A minibinder for a helix and loop of a Rhodococcus oxidase family protein

A short helix running into a loop presents a mixed surface to a binder. Nonpolar side chains lie among charges of both signs and exposed peptide groups, so covering the oily parts risks stripping water from polar atoms that then need new partners. The target here, a pyridoxamine 5'-phosphate oxidase family protein from Rhodococcus, offers such a site.

Target sequence: MTMTAQDPAFSLADCIRLLRSVSVGRVVFTENALPALRPVTFAAVAGEVVIPADGVWSERFDGEFLAFEADGIDLSARNGWSVVVMGRATHLSFSDSVARFHDRTTVPWSIPSGTCHLVIDMEQVTGRRVTLMAVDVE

Starting binder sequence: QTEEYRKLKKAIEQMEKNAKHEKSVENLEWFLAILENIVEYSKQQAKISKHPDEYKDLTKMAEKVIKITKKQLKKAKKEEAKNGGN

This is the structural model for those sequences.
């Protein structure tokens, strides 16, 4: 039984809509037995998080179970949202990428020569509302 | 034939089919960018691959489709200029 902490209201469809409203997130992984994260460009496409990457980095995570997070913050309202995607990651070589993403509506970039991709399946998707503490720094 | 050759050949062939009937300037420009990236990639791979002839063939195939795509792009831009001259 999974409990949503503060806002159980985000449906899968809402989470996907929110993911599509931004283009930057972060991959969460383990490095040297420690948690690490890396900001990345991404697109949410057909049940996947698609991340352009250099081949060394993306090959490293082929077959790994990863987490990905994206968020949107409204500083004036001091609230926002956070969506976490967890799933199996797949490395796509340049040729894999061209074979899969041959229509500009699938990824919003032109796939530069030699660019690889890391693709994370949306096996688990959770979204929550974020409420931000006021900061009284002068 | 390597798996990479088969994948890129199939993609180039599909882009050829799509480009011949494509009327959107934006879509044609996207196809051209991908094809030029395939050419750049294939030329680099021909220098280091155990299968340089495959990459030279991919280069030739992509360059053929680039010519077709550029011709279609000129047509599409001409049509856009006629319709957008208001």
């Amino acid at each position: 039984m999974t409990m949503t902490a503060q806002d159980p209201a985000f449906s899968l469809a809402d989470c996907i809509r929110l993911l599509r409203s931004v283009s930057v997130g972060r991959v969460v992984f383990t490095e040297n037995a420690l948690p690490a994260l890396r900001p990345v460009t991404f697109a949410a496409v057909a049940g996947e998080v698609v991340i352009p990457a250099d081949g060394v980095w993306s090959e490293r995570f082929d077959g790994e179970f990863l987490a990905f997070e994206a968020d949107g913050i409204d500083l004036s309202a001091r609230n926002g949202w956070s969506v976490v995607v967890m799933g199996r990651a797949t490395h796509l070589s340049f040729s894999d990428s061209v074979a899969r993403f041959h229509d500009r509506t699938t990824v919003p970039w032109s796939i530069p020569s030699g660019t690889c991709h890391l693709v994370i399946d949306m096996e688990q998707v959770t979204g929550r509302r974020v409420t931000l503490m006021a900061v009284d720094v002068e | 034939q390597t798996e990479e050759y088969r994948k890129l050949k199939k993609a180039i062939e599909q882009m050829e089919k799509n480009a011949k009937h494509e009327k959107s300037v934006e879509n044609l420009e996207w196809f051209l960018a991908i094809l030029e990236n395939i050419v750049e990639y294939s030329k680099q791979q021909a220098k280091i691959s155990k299968h340089p002839d495959e990459y030279k063939d991919l280069t030739k195939m992509a360059e053929k489709v680039i010519k077709i795509t550029k011709k279609q792009l000129k047509k599409a831009k001409k049509e856009e200029a006629k319709n957008g001259g208001n």

All structures and outcomes here are computed predictions, with no binding measurements behind them.

At the start, the binder's first helix lays Glu4, Lys7, Leu8 and Ala11 against the target helix bearing Ser95, Asp96 and Val98. Its second helix, from Glu26 to Tyr41, meets the target's Phe94 and Val98 and the loop from His102 to Gly114. Each trial makes one change to the incumbent, the best design so far, and is compared with it.

Trial 1, Tyr41Thr, scores far below the incumbent. On the binder's second helix, tyrosine lies against the target's Phe94 and Gly114, while its backbone hydrogen-bonds to Ser113. Threonine still touches Phe94 and forms hydrogen bonds with Ser113 and the Gly114 backbone, but the original backbone bond goes, as does one from binder Asn37 to target Ser110. The new polar contacts apparently cannot repay these losses and the removal of a broad ring.

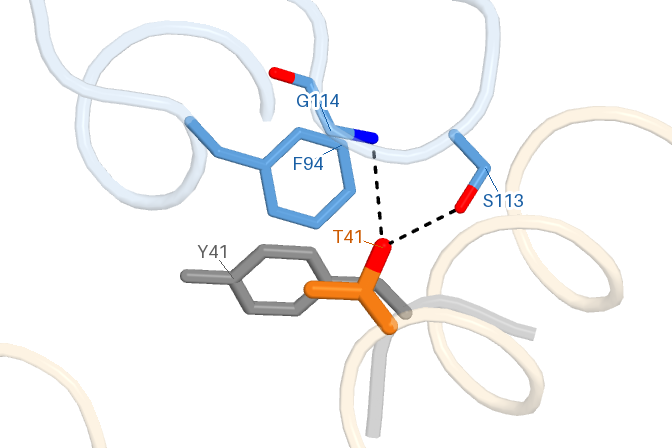
Tyr41Thr, with the old side chain in gray, the new one in orange and the target's Phe94, Ser113 and Gly114 in blue. In every panel, a dashed line is a polar contact in that particular model; the text follows the consensus of the predictions, so the two can differ.

In trial 2, Glu40Thr scores about level with the incumbent and is not adopted. Either side chain rests against the target's Ser113, which suggests that this contact needs neither glutamate's length nor its charge.

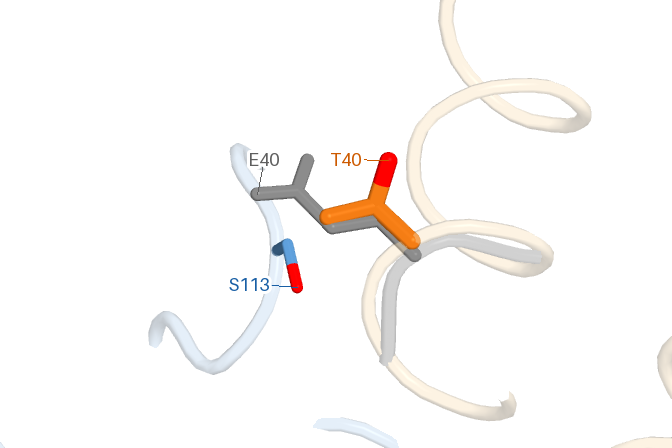
Glu40Thr beside the target's Ser113.

Ile34Glu, in trial 3, scores below the incumbent. The second-helix isoleucine sits against the target's Ser110 and Ile111. Glutamate keeps contact with Ile111 and bonds to its backbone, but leaves Ser110, and binder Asn37 loses its bond to that serine. Partly burying a carboxylate probably costs more than the new hydrogen bond returns.

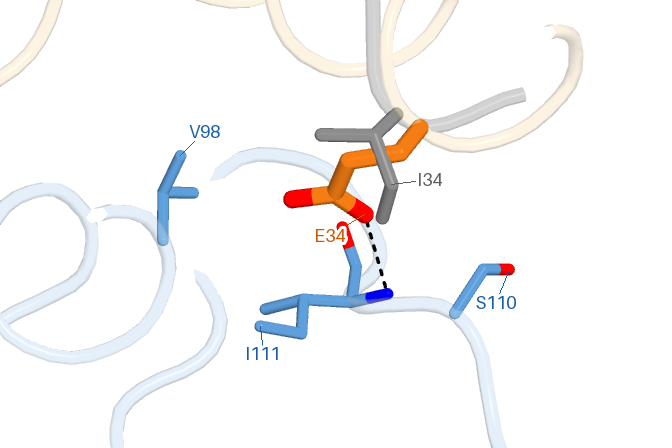
Ile34Glu with the target's Val98, Ser110 and Ile111.

Trial 4 makes the change Glu4Arg and scores far below the incumbent. Both residues reach the target's Ser95 from the first helix, but elsewhere binder Glu26 loses its contact and salt bridge with target Arg104. Reversing the charge one turn from the binder's own Lys7 may unsettle the helix or its placement, though the local contact offers no explanation.

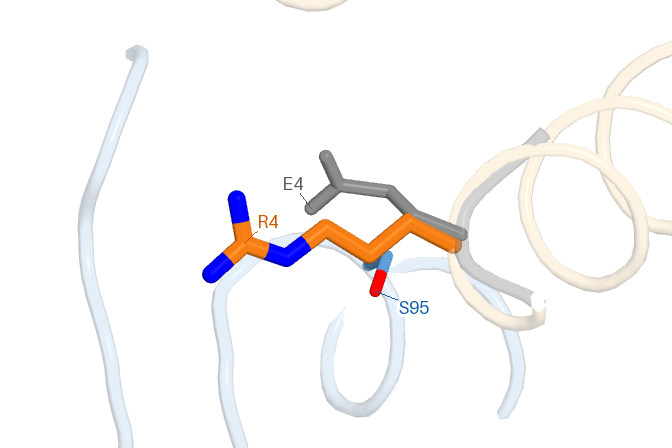
Glu4Arg next to the target's Ser95.

With Phe31Thr, trial 5 scores roughly even with the incumbent, which stays. The second-helix phenylalanine only grazes the target's His102, and threonine makes no lasting contact, so there seems to be little to lose in this arrangement.

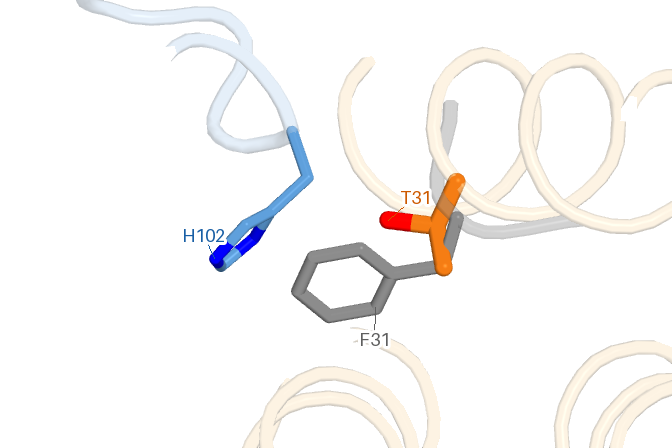
Phe31Thr near the target's His102.

Trial 6, Glu4Tyr, scores below the incumbent. Contact with the target's Ser95 persists, again leaving the result unexplained. Since a neutral replacement costs something and a positive one costs more, the negative charge itself may be useful here.

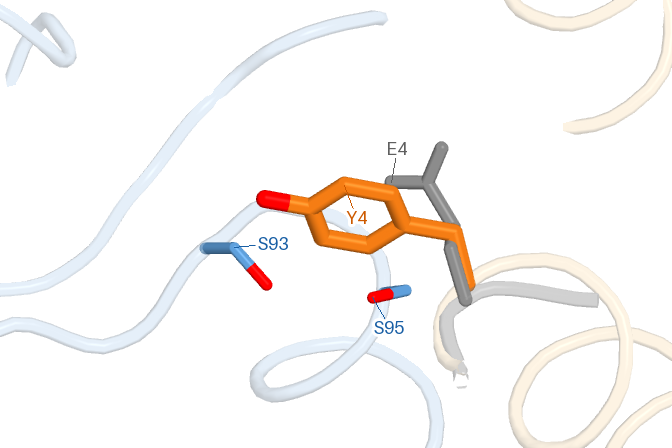
Glu4Tyr with the target's Ser93 and Ser95.

Glu26Ile scores below the incumbent in trial 7. Early in the second helix, glutamate forms a salt bridge with the target's Arg104. Isoleucine still touches the arginine but cannot pair with its charge, and a nonpolar group may be ill suited to these polar surroundings.

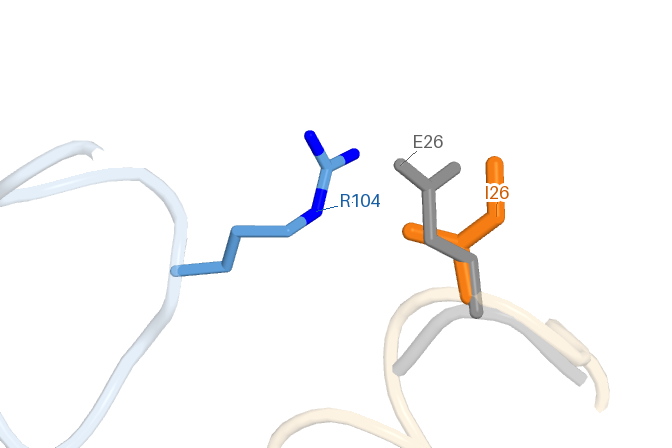
Glu26Ile beside the target's Arg104.

In trial 8, Ile38Glu scores far below the incumbent. The second-helix isoleucine makes a hydrophobic contact with the target's Val98. The variant cannot be placed reliably on the target, so its contacts are unknown, but a charge facing a nonpolar patch is a plausible cause.

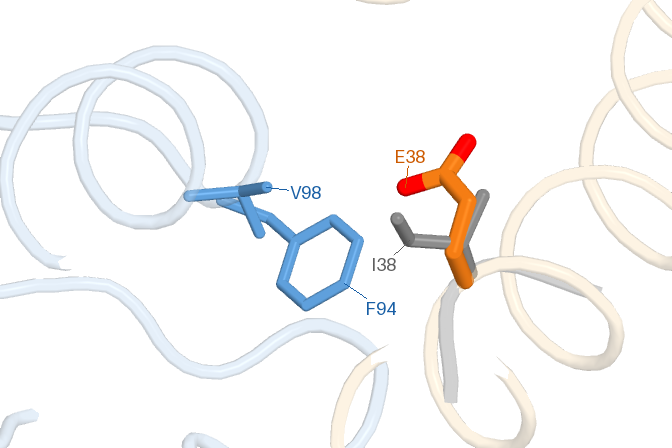
Ile38Glu, laid onto the earlier design's pose, with the target's Phe94 and Val98.

Trial 9, Glu29Lys, scores above the incumbent and replaces it. Neither residue at this second-helix position keeps contact with the target. Elsewhere, binder Phe31 gains contact with target Asp103, and the salt bridge from binder Glu26 to target Arg104 disappears, so that bridge appears dispensable. The benefit is presumably indirect, perhaps arising from altered charge balance along the helix.

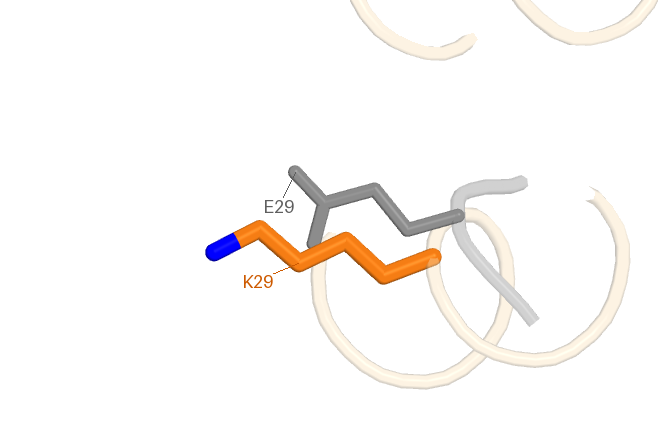
Glu29Lys, with no target residue close enough to be drawn.

Asn37Asp, in trial 10, scores below the new incumbent. From the second helix, asparagine hydrogen-bonds to the target backbone at Ser110 and Ile111 and touches Pro112 and Ser113. Aspartate meets only the target's Phe94. The binder's first helix gains contacts with target Phe94 and His102, while binder Ala11 leaves target Val98 and binder Trp30 leaves target His102 and Asp103. A carboxylate cannot donate hydrogen bonds as an amide does, which probably explains the release of the loop.

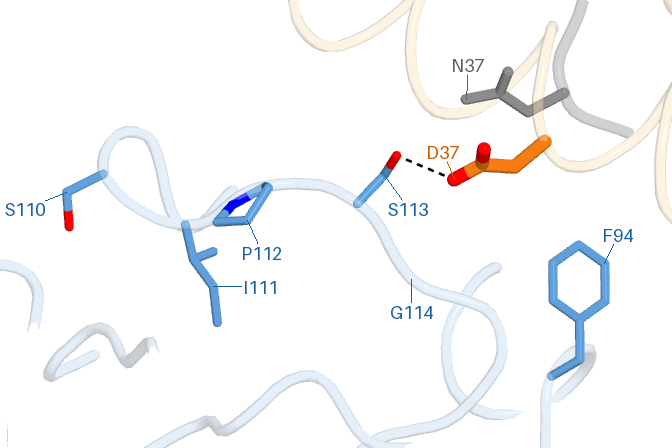
Asn37Asp with the target's Phe94 and the stretch from Ser110 to Gly114.

Trial 11 puts Asn37Ser at the same position, scores above the incumbent and is carried forward with Lys29. Serine bonds to the target backbone at Ile111 and Ser113 and fits against Phe94 and Pro112. Binder Met15 gains contact with target His102, although binder Ala11 loses target Val98 and binder Trp30 loses a hydrogen bond to the backbone of target Trp109. A small hydroxyl side chain seems to allow a closer fit while keeping the hold on the backbone that aspartate gives up.

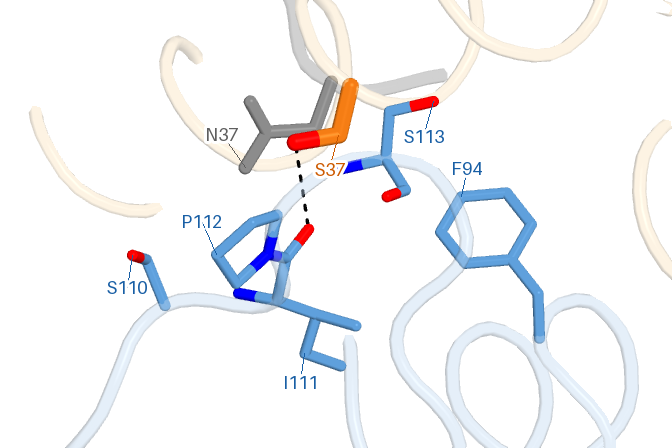
Asn37Ser among the target's Phe94, Ser110, Ile111, Pro112 and Ser113.

In trial 12, Asn27Gln scores on a par with the incumbent and is set aside. The longer second-helix amide turns a glancing contact with the target's Arg104 into a fuller one, and binder Ile34 trades target Ser110 for Val98. These adjustments bring no evident net gain.

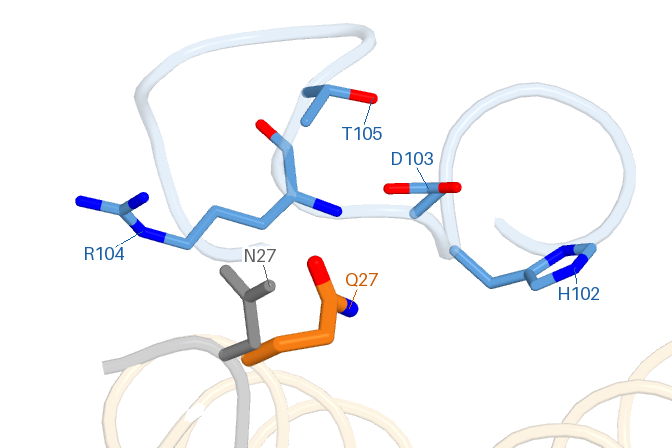
Asn27Gln near the target's His102, Asp103, Arg104 and Thr105.

Tyr41Gln scores below the incumbent in trial 13. Glutamine retains contact with the target's Phe94 and the bond from its own backbone to Ser113, and adds hydrogen bonds to Ser113 and the Gly114 backbone. As with threonine, polar bonds look like a poor substitute for an aromatic face.

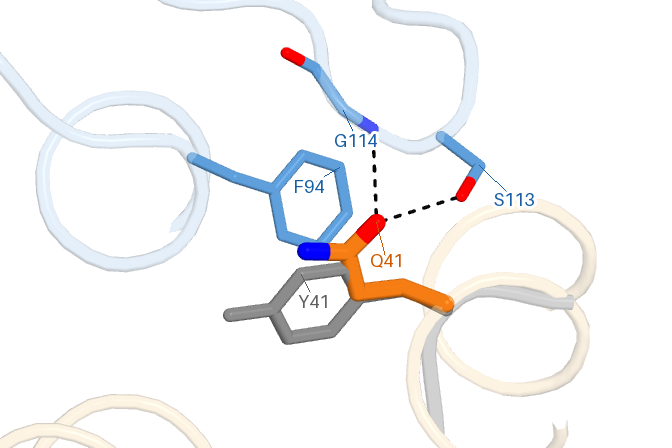
Tyr41Gln with the target's Phe94, Ser113 and Gly114.

Trial 14, Lys7Met, scores below the incumbent. The first-helix lysine lies along the target's Ser95 and forms a salt bridge with Asp96. Methionine touches both but carries no charge, which points to the ion pair as the useful feature.

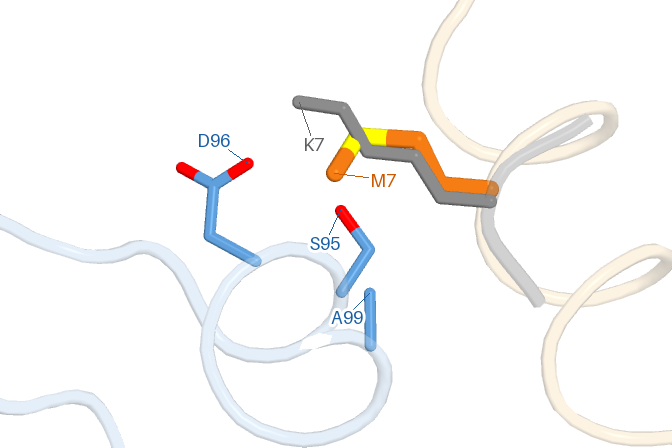
Lys7Met beside the target's Ser95, Asp96 and Ala99.

With Lys7Ser, trial 15 also scores below the incumbent. Serine only brushes the target's Ser95, Asp96 and Ala99. Neither a long nonpolar chain nor a short polar one replaces lysine, consistent with a need for positive charge within reach of the aspartate.

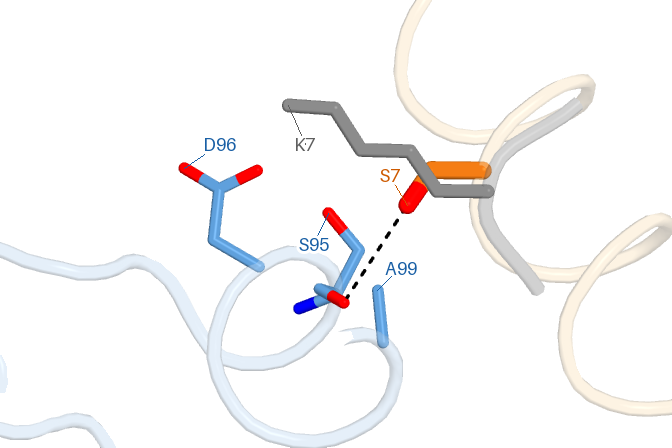
Lys7Ser beside the target's Ser95, Asp96 and Ala99.

In trial 16, Tyr41Trp scores about level with the incumbent, so tyrosine stays. Tryptophan preserves the contact with target Phe94 and the backbone bond to Ser113, though it misses Gly114, and binder Lys7 slips off target Ser95. Another aromatic ring can apparently do much the same job.

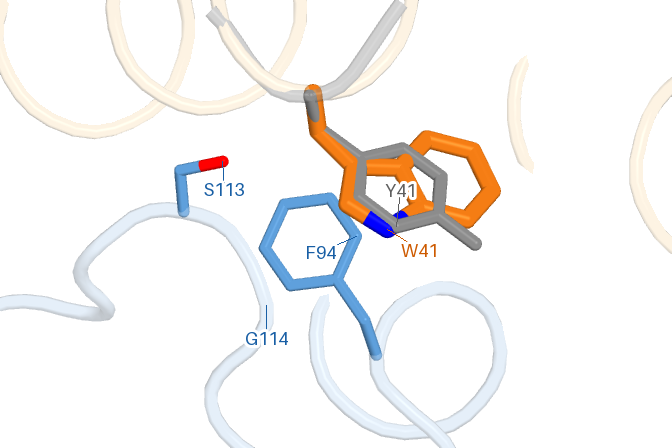
Tyr41Trp with the target's Phe94, Ser113 and Gly114.

Tyr41Met, in trial 17, scores far below the incumbent. Methionine touches the target's Phe94 but loses both Gly114 and the backbone bond to Ser113, and new contacts made by binder Trp30 and Ile34 do not compensate. Hydrophobicity alone seems insufficient. The two costliest replacements here, threonine and methionine, both lack the ring and the bond from the binder's backbone, suggesting that each feature contributes.

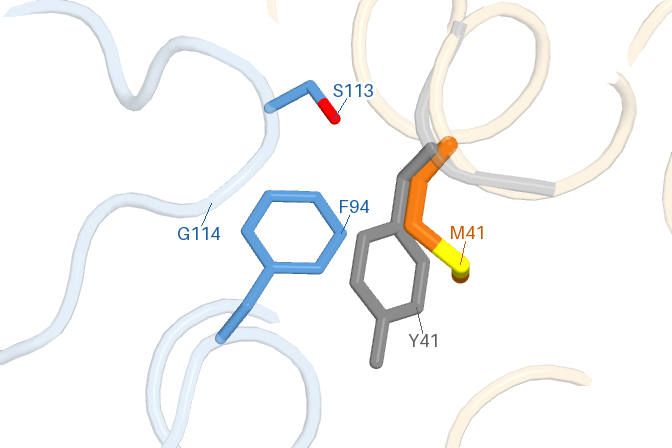
Tyr41Met with the target's Phe94, Ser113 and Gly114.

Trial 18, Ile34Leu, scores above the incumbent and is kept. Where isoleucine meets the target's Ser110 and Ile111, leucine spans Val98, His102 and Ile111. Binder Ala11 regains target Val98, and binder Trp30 exchanges its packing against target Trp109 and Ser110 for a hydrogen bond to the Trp109 backbone. Moving the branch one carbon outward appears to let the side chain bridge the target's helix and loop, without the charge that glutamate brings.

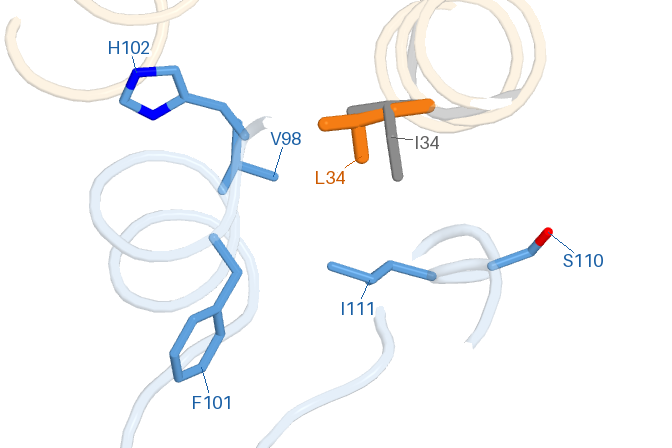
Ile34Leu among the target's Val98, Phe101, His102, Ser110 and Ile111.

The best design overall is Glu29Lys + Ile34Leu + Asn37Ser. It scores far above the starting binder, and its interface is predicted with confidence.

Final binder sequence: QTEEYRKLKKAIEQMEKNAKHEKSVENLKWFLALLESIVEYSKQQAKISKHPDEYKDLTKMAEKVIKITKKQLKKAKKEEAKNGGN

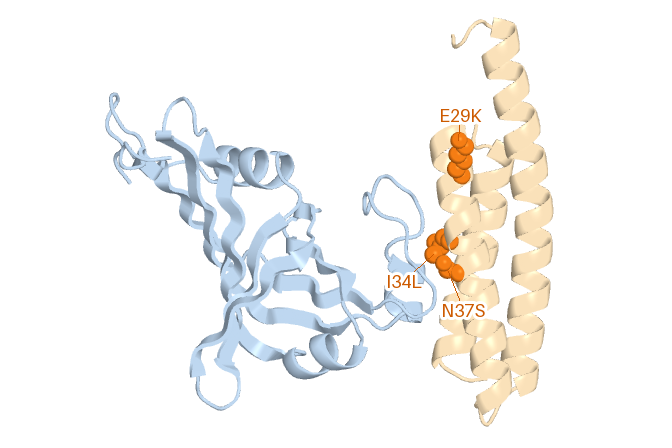
The final complex, with the target in pale blue, the binder in pale orange and the side chains of Glu29Lys + Ile34Leu + Asn37Ser as orange spheres.

For this target, the predictions favor a second helix with a nonpolar center and a hold on the loop backbone. On the binder, that means leucine at 34, isoleucine at 38 against target Phe94 and Val98, an aromatic ring at 41, and a small neutral hydrogen-bonding residue such as serine at 37. Binder Leu8, Ala11, Gln14, Met15 and Trp30 also line the modelled interface, but no trial tests them.

Around this center, the predictions favor binder Lys7 opposite target Asp96, glutamate at 4, and lysine at 29 despite its lack of direct contact. Binder positions 27, 31 and 40 each tolerate the one replacement tried. For predicted binding, the changes to avoid are a carboxylate at 34, 37 or 38, a nonaromatic residue at 41, isoleucine at 26, and removal of the original charge at 4 or 7.